Changing an antibody Fv against Elongin-B

The target was Elongin-B from Muroidea: LQASALSVYLMIRRHKTTIFVEAQESSTVLELKLMVEGLLQRPPEQQRLYKNDQLLEDGKTLGECGFTRHTALPHAPATVGLAFGKDAAFEALCIEP

The starting antibody Fv, numbered sequentially along each chain, was: VH: QVQLQESGPGLVKPSETLSLTCTVSGFSEEQYYDHWVRQAPGKGLEWLGVINPEEDTNYNTPFTSRLTISVDTSKNQFSLKLSSVTAADTAVYYCAREFSSYIAHWGQGTLVTVSS VL: EIVLTQSPDFQSVTPKEKVTITCRASQSVYKFLHWYQQKPDQSPKLLIKHANRLVSGIPSRFSGSGSGTDFTLTINSLEAEDAATYYCQQSRKNPFTFGQGTKLEIK

Modelled complex:
């Protein structure tokens, strides 16, 4: 399976932290959480990802969540919010400018 | 183009602290995760640790008691201090910048020799 | 920590032949496995990102495949300039780790 030039560019943001991501429209939300785990040491079950205020589901693709090659550009990446928690006790989403 | 350049003393005495600085230049308005990686002569690459501008750090396990990585965002610099060095710490030290979980940019490397 | 084991450690290869280097992870790294080339006295250079995505500017004779625990770097028609040491690296979990390296020489 060859991934074509359907790359999407994202900033995963929490508080003052930014993780830049190059992914594909066919990538899943779970795949983003796995990348976050590699950098921030929090497993996917302790993460919530958001587009604006909407919680994103692990099984959805980025394209299904509305991230496309036309809206998530290399020079203008789209923002994905990140919140951490444990046992469903999650912090509020907070992105500092 | 983003460029990374290591600087610091090339010779350090045993038991002292190895101290290096990486200066990042080029057009960059984004926050990044920056790494230190080393390579002993004739050996492979060894990951030391990572830092971001908010000073969140992660260190490779053997180094947690001796390694400090810090950042000075006003100078576009990040630094490495490795205390209590021995000859085993002789290596080429690379600073590096990550993008999307892979290391996209490497400094040219600087050799640090630990010798009396 | 996740151990990456490369095979072979060393290989002497005739130009224009196909070269295959493998990297086996001690636990799944999904697609978070990257390949670097390092020539003598130079910094490593990224070749393949996320298992199989060729980096812009890298010759198309290089390719990567695999996921999970078993990964392969392939050089389809070896050129003399490809003599170097090759490393895999995982970013699935801290500490990030590298394979021990595979040195390629030209016969």
């Amino acid at each position: 399976l060859q991934a074509s030039a359907l790359s999407v560019y994202l900033m995963i943001r929490r508080h003052k932290t930014t993780i830049f991501v190059e992914a594909q429209e066919s990538s899943t939300v779970l795949e983003l959480k796995l990348m976050v785990e590699g950098l921030l040491q929090r497993p996917p079950e302790q993460q919530r990802l958001y587009k604006n205020d909407q919680l994103l589901e692990d099984g959805k693709t980025l394209g299904e969540c509305g991230f496309t090659r036309h809206t998530a550009l290399p020079h203008a990446p789209a923002t994905v919010g990140l919140a951490f928690g444990k046992d469903a006790a999650f912090e509020a989403l907070c992105i500092e400018p | 183009q983003v460029q990374l350049q290591e600087s610091g003393p090339g010779l350090v005495k045993p038991s002292e602290t190895l101290s290096l600085t990486c200066t990042v230049s080029g057009f960059s308005e984004e926050q990044y995760y920056d790494h230190w990686v080393r390579q002993a002569p004739g050996k492979g690459l060894e990951w030391l640790g990572v830092i971001n501008p908010e000073e969140d750090t992660n260190y490779n396990t053997p180094f947690t008691s001796r390694l400090t990585i810090s950042v000075d965002t006003s100078k576009n610099q990040f630094s490495l201090k490795l205390s209590s060095v021995t000859a085993a710490d002789t290596a080429v030290y690379y600073c590096a910048r990550e993008f999307s979980s892979y290391i996209a940019h490497w400094g040219q490397g600087t050799l640090v020799t630990v010798s009396s | 920590e996740i151990v990456l084991t490369q095979s072979p450690d060393f290989q002497s290869v005739t130009p224009k032949e196909k070269v295959t280097i493998t990297c086996r992870a001690s636990q799944s790294v999904y697609k978070f496995l990257h390949w670097y080339q390092q020539k003598p006295d130079q910094s490593p250079k990224l070749l393949i990102k996320h298992a199989n995505r060729l980096v812009s500017g890298i010759p198309s004779r290089f390719s990567g495949s695999g996921s999970g625990t078993d990964f392969t770097l392939t050089i389809n028609s070896l050129e003399a300039e490809d003599a170097a040491t090759y490393y895999c690296q995982q970013s699935r979990k801290n500490p990030f780790t590298f394979g021990q390296g595979t040195k390629l020489e030209i016969k």

Every structure and outcome here reflects a computer prediction of the interface, and none was measured in a laboratory.

The first variant combined light K49->N, R53->S and R92->K, and its predicted effect was strongly negative. Light K49 and R53 had formed salt bridges with target E22, R53 had also hydrogen-bonded to target S7, and light R92 had paired with target E37. The variant could not be placed reliably on the target. Removing positive charge around E22 was a plausible cause, though not an isolated one.

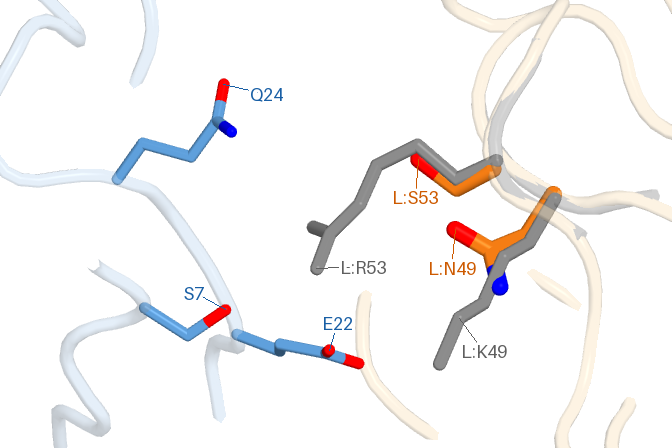
Light R53->S and K49->N overlaid on the earlier pose, with old side chains gray, new ones orange, and target S7, E22 and Q24 blue. The close-ups each come from a single predicted structure, whose polar contacts are dashed; the text follows the consensus of the predictions, so the two can differ.

Heavy E54->D with light R53->Q had a negative predicted effect. Heavy E54 had rested against target K16, while light R53 had engaged target S7 and E22. Aspartate has a shorter reach than glutamate, and glutamine lacks arginine's charge, but the new arrangement was too uncertain to show whether either mattered.

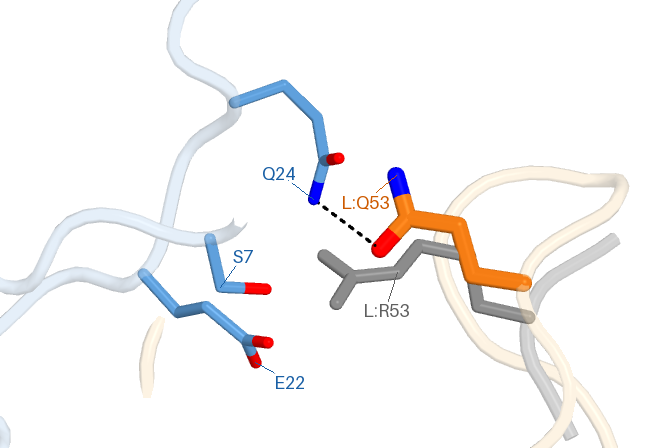
Light R53->Q beside target S7, E22 and Q24.

For heavy S101->Y with light F32->W and R92->N, the predicted effect was strongly negative. Heavy S101 and light F32 had both lain against M35 in a target helix, with F32 also meeting target L34. No dependable complex emerged. The larger rings may have crowded the helix, and asparagine could not replace the salt bridge to target E37.

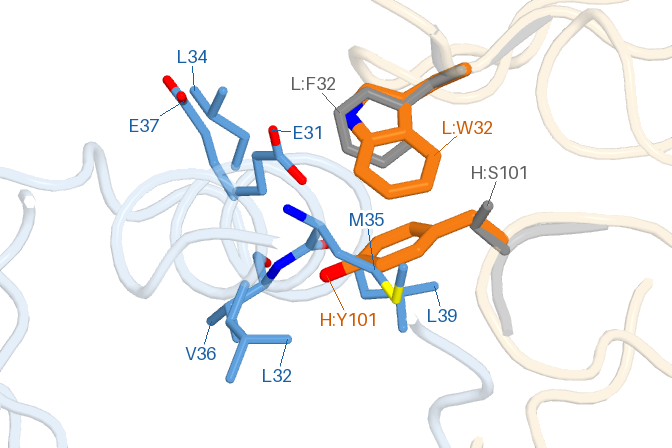
Light F32->W and heavy S101->Y overlaid on the earlier pose, near target L34, M35 and L39.

Heavy E30->D, light K31->N and light F96->L came next, with an essentially neutral predicted effect. Heavy D30 lost contact with target F20, light N31 only grazed target E31 where lysine had made a salt bridge, and light L96 lost a faint touch on target G38 and L39. Heavy Q31 gained contact with target T18, perhaps compensating. The starting sequence remained the working design.

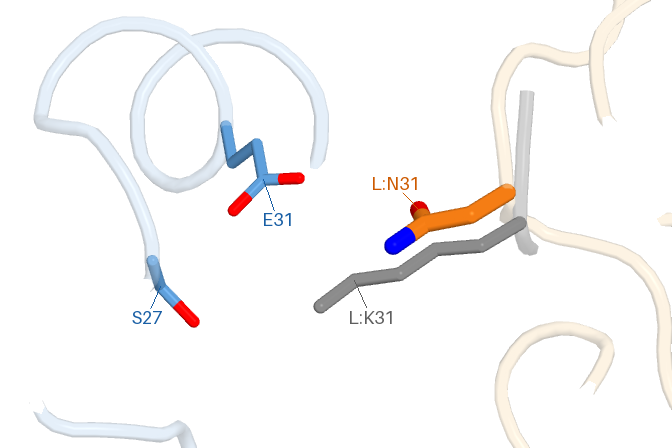
Light K31->N near target S27 and E31.

Combining heavy S100->L and Y102->W with light Y30->W produced a large negative predicted effect. Heavy S100, in CDR-H3, had hydrogen-bonded to the backbone of a target strand at F20 and E22. Heavy Y102 had also bonded to E22, and light Y30 had touched target L34. The variant's placement was uncertain, but added bulk may have prevented a close approach to the strand.

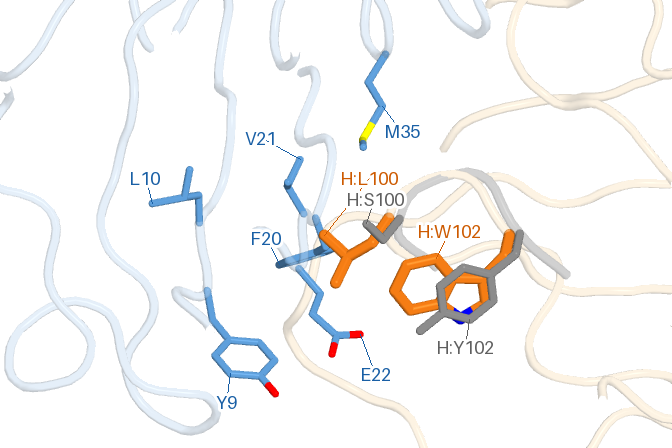
Heavy S100->L and Y102->W overlaid on the earlier pose, with target F20, V21 and E22.

The single change heavy N52->Q, in CDR-H2, had a positive predicted effect. Asparagine had brushed target T17, whereas glutamine, one methylene longer, brushed target L39 and L40. Such faint contacts did not clearly explain the gain. This variant became the working design.

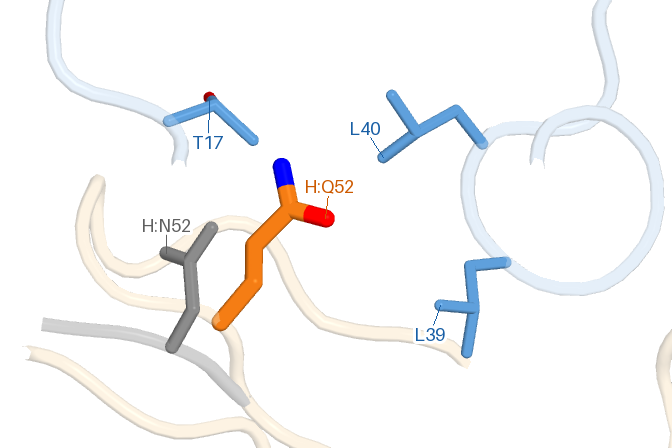
Heavy N52->Q among target T17, L39 and L40.

Heavy Y32->W was also tried alone, and the predicted effect was strongly negative. This CDR-H1 tyrosine had leaned against the ring of target F20, and with tryptophan no trustworthy pose was found. Both residues are aromatic, so the site probably depended on tyrosine's size, shape or hydroxyl.

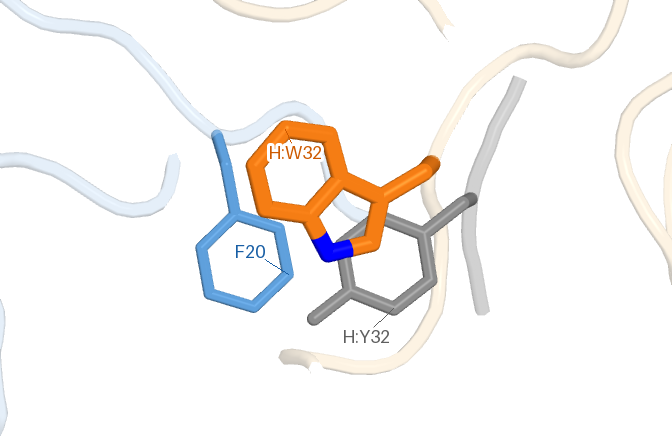
Heavy Y32->W next to target F20.

Heavy E30->D, Y33->P and F99->Y together were strongly negative in the prediction. Heavy E30 and F99 had contacted target F20, while heavy Y33 had spanned target T17, I19, L39 and L40, linking strand and helix. The new contacts could not be established. Proline was a reasonable suspect, since it removes the aromatic ring and constrains the backbone.

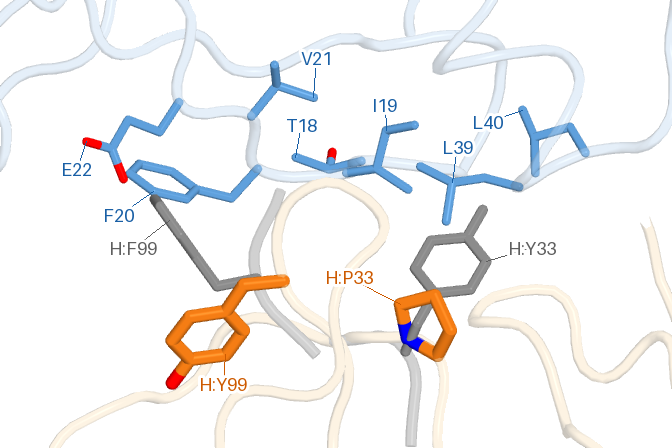
Heavy Y33->P and F99->Y with target I19, F20, L39 and L40.

Another variant carried heavy S101->V with light K49->T and N94->V, for a large negative predicted effect. Heavy S101 had touched target M35, light K49 had paired with target E22, and light N94 had met target Q41 and hydrogen-bonded to the backbone of target G38. No reliable pose resulted. Threonine lacks the charge and valine the polar side chain for those bonds, which may have contributed.

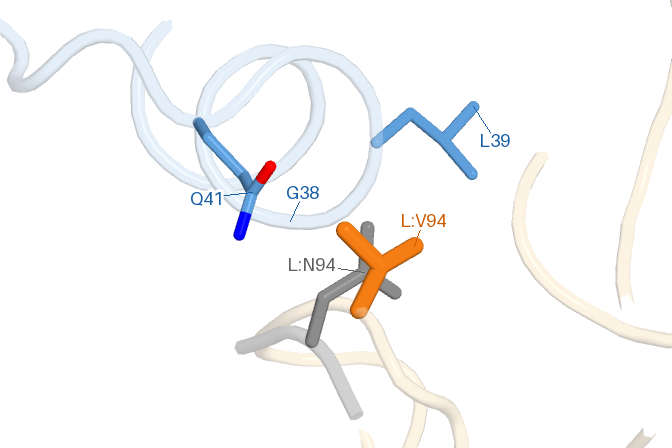
Light N94->V near target G38, L39 and Q41.

With heavy Y33->F, E55->G and E98->I, the predicted effect was positive. Heavy F33 kept the hydrophobic contacts with target I19, L39 and L40, which need no hydroxyl. Heavy I98 touched target L39 more lightly than glutamate had, and heavy position 55 made no lasting contact before or after. Heavy Q52 gained a hydrogen bond to target Q41, although heavy E54, heavy S101 and light F96 lost packing. Shedding charge beside a hydrophobic patch may have helped, but no change could be credited alone. All three entered the working design.

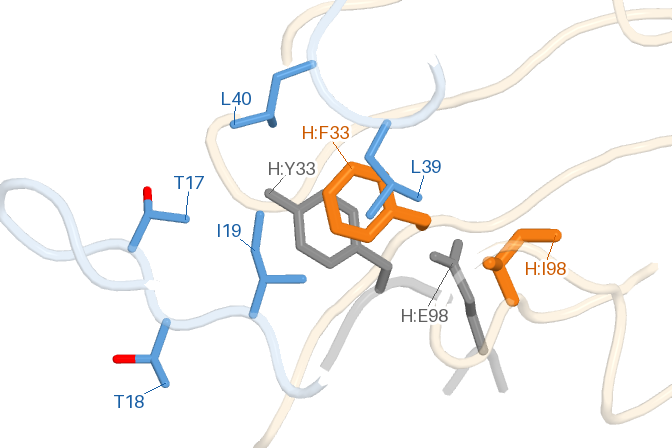
Heavy Y33->F and E98->I with target I19, L39 and L40.

Pairing heavy I103->F with light N94->S gave a positive predicted effect. Heavy position 103 had no consistent target contact with either side chain, and light S94 lay against target Q41 as asparagine had. Elsewhere, heavy N58 met Q41 and heavy S101 regained target M35, suggesting an indirect adjustment of the loops. Both changes were carried forward.

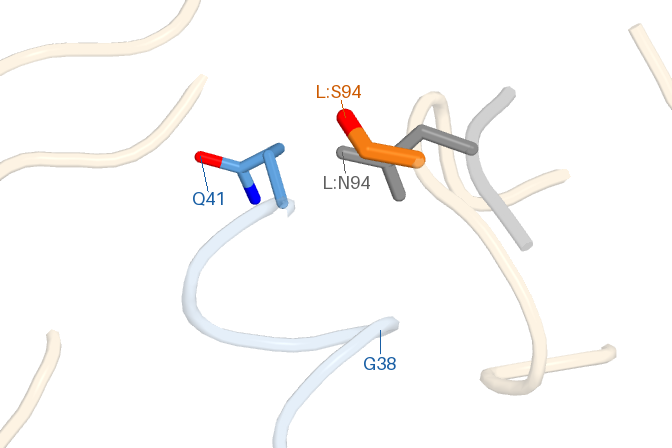
Light N94->S beside target G38 and Q41.

The predicted effect of heavy F99->W and S100->F with light K93->T was strongly negative. Heavy W99 only skimmed target F20, where phenylalanine had fitted closely. Heavy F100 touched target Y9, F20, V21 and E22 but lost serine's hydrogen bonds to the strand backbone, while light position 93 stayed marginal. The added packing apparently could not make up for what was lost along the strand.

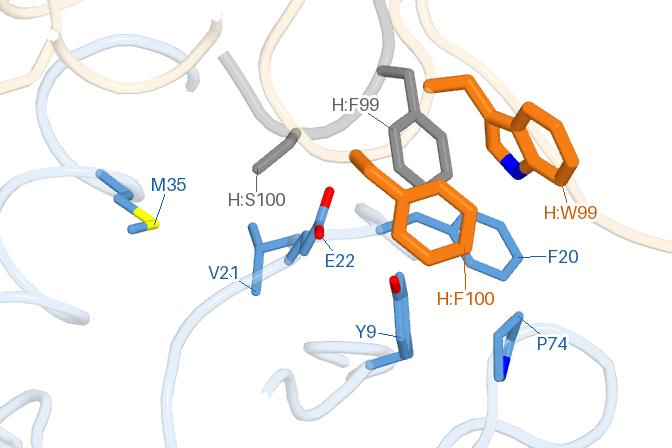
Heavy S100->F and F99->W with target Y9, F20, V21 and E22.

Light R53->Q, now on its own, had a roughly neutral predicted effect and was not kept. Arginine had hydrogen-bonded to target S7 and rested against target Q24, whereas glutamine merely grazed target E22 and Q24. This cast suspicion on heavy E54->D in the earlier pairing, though only tentatively, because light R53 had then still formed a salt bridge with E22.

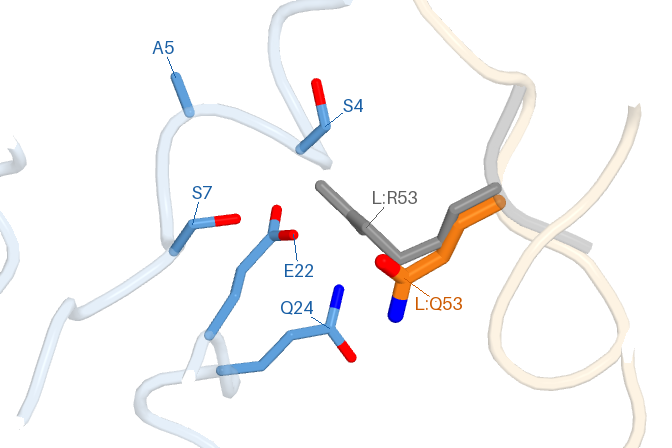
Light R53->Q near target S4, S7, E22 and Q24.

Heavy Q31->E and F99->N, joined by light R92->V, had a large negative predicted effect. Heavy E31 hydrogen-bonded to the backbone of target T18, which glutamine had rested against, but heavy N99 scarcely reached target F20. Light V92 lost the salt bridge to target E37, which light K93 took over. Heavy S100 and Y102 also lost hydrogen bonds to target E22, suggesting that the ring of heavy F99 had helped position CDR-H3.

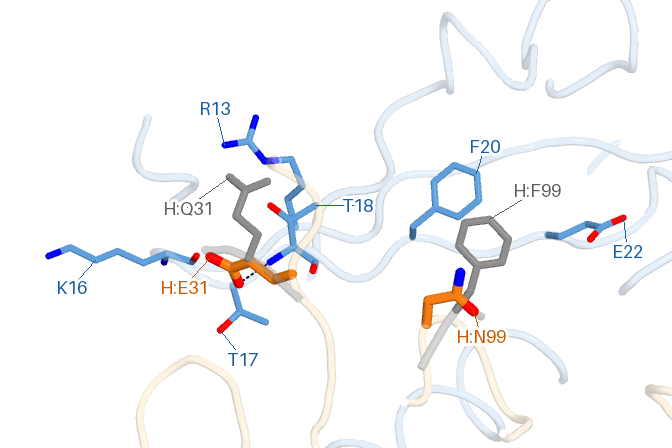
Heavy Q31->E and F99->N with target T18, F20 and E22.

When light S91->D and F96->E were introduced in CDR-L3, the predicted effect was strongly negative. Light position 91 still only brushed target G38, and light E96 lost phenylalanine's contact with it. Farther away, heavy S100 lost its backbone hydrogen bond to target F20. Carboxylates facing an uncharged stretch of helix are costly to bury and may have shifted the interface.

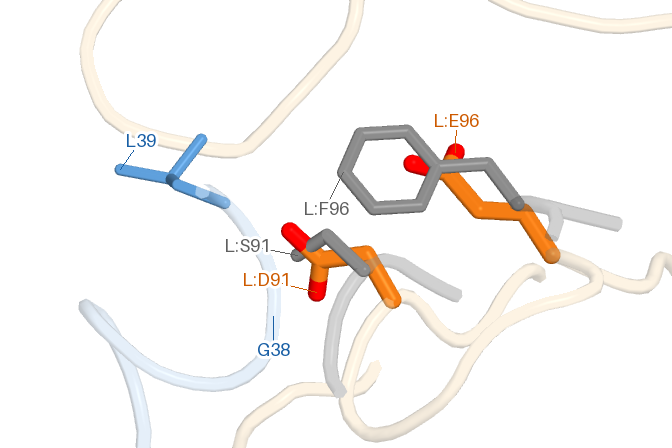
Light F96->E and S91->D beside target G38 and L39.

Heavy Q31->Y with heavy Q52->I was about neutral in predicted effect. Tyrosine lay against target T18 as glutamine had, and isoleucine made firmer contact with target L40, but heavy F33 lost its packing against target L39. Gain and loss may have cancelled, and the working design stayed unchanged.

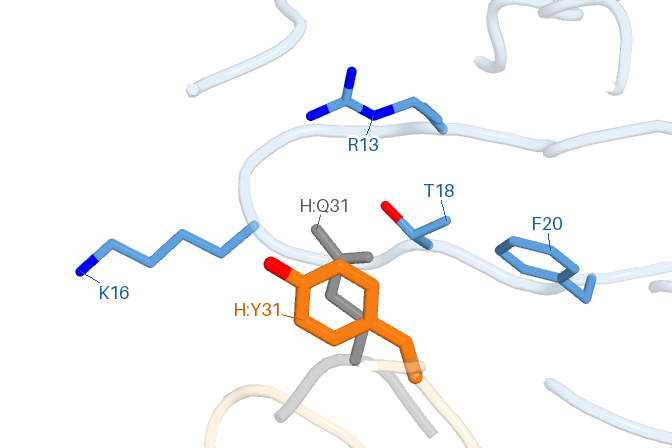
Heavy Q31->Y near target K16, T18 and F20.

The best design overall carried heavy Y33->F, N52->Q, E55->G, E98->I and I103->F, plus light N94->S. Their combined predicted effect relative to the start was strongly positive, and the interface was modelled with confidence.

Its sequence was: VH: QVQLQESGPGLVKPSETLSLTCTVSGFSEEQYFDHWVRQAPGKGLEWLGVIQPEGDTNYNTPFTSRLTISVDTSKNQFSLKLSSVTAADTAVYYCARIFSSYFAHWGQGTLVTVSS VL: EIVLTQSPDFQSVTPKEKVTITCRASQSVYKFLHWYQQKPDQSPKLLIKHANRLVSGIPSRFSGSGSGTDFTLTINSLEAEDAATYYCQQSRKSPFTFGQGTKLEIK

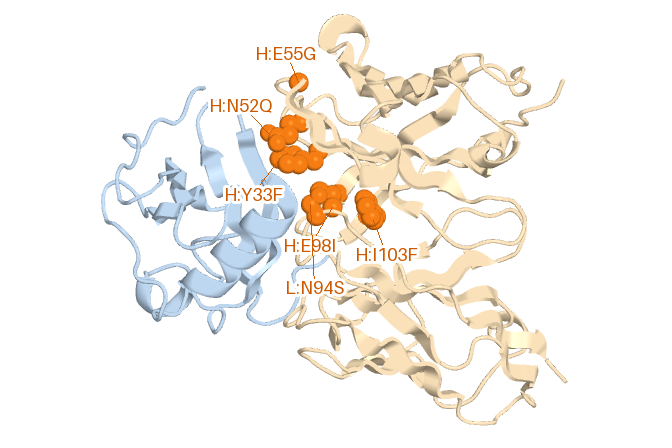
The whole final complex, with the target pale blue, the binder pale orange and side chains that differ from the start as orange spheres.

Taken together, the predictions favored a binder that lay closely along the target strand at T17 to E22 while covering the helix at L34 to L40. Small serines at heavy 100 and 101 suited the strand backbone and target M35, respectively. Aromatic rings supplied much of the packing: heavy Y32 and F99 against target F20, heavy F33 against target I19, L39 and L40, and light Y30, F32 and F96 along the helix. Positive side chains at light 49 and 92 matched target E22 and E37, with heavy Y102 hydrogen-bonding to E22 and heavy E54 to target T17. Glutamine was favored over asparagine at heavy 52, while heavy 31 and, in the later design, light 53 appeared more tolerant.

The predictions disfavored tryptophan at heavy 32. They also went against variants that enlarged heavy 100 or 101, replaced heavy F99, put proline at heavy 33, removed the charge at light 49 or placed acids near target G38, although those lessons came from combined changes and were less certain for any one position.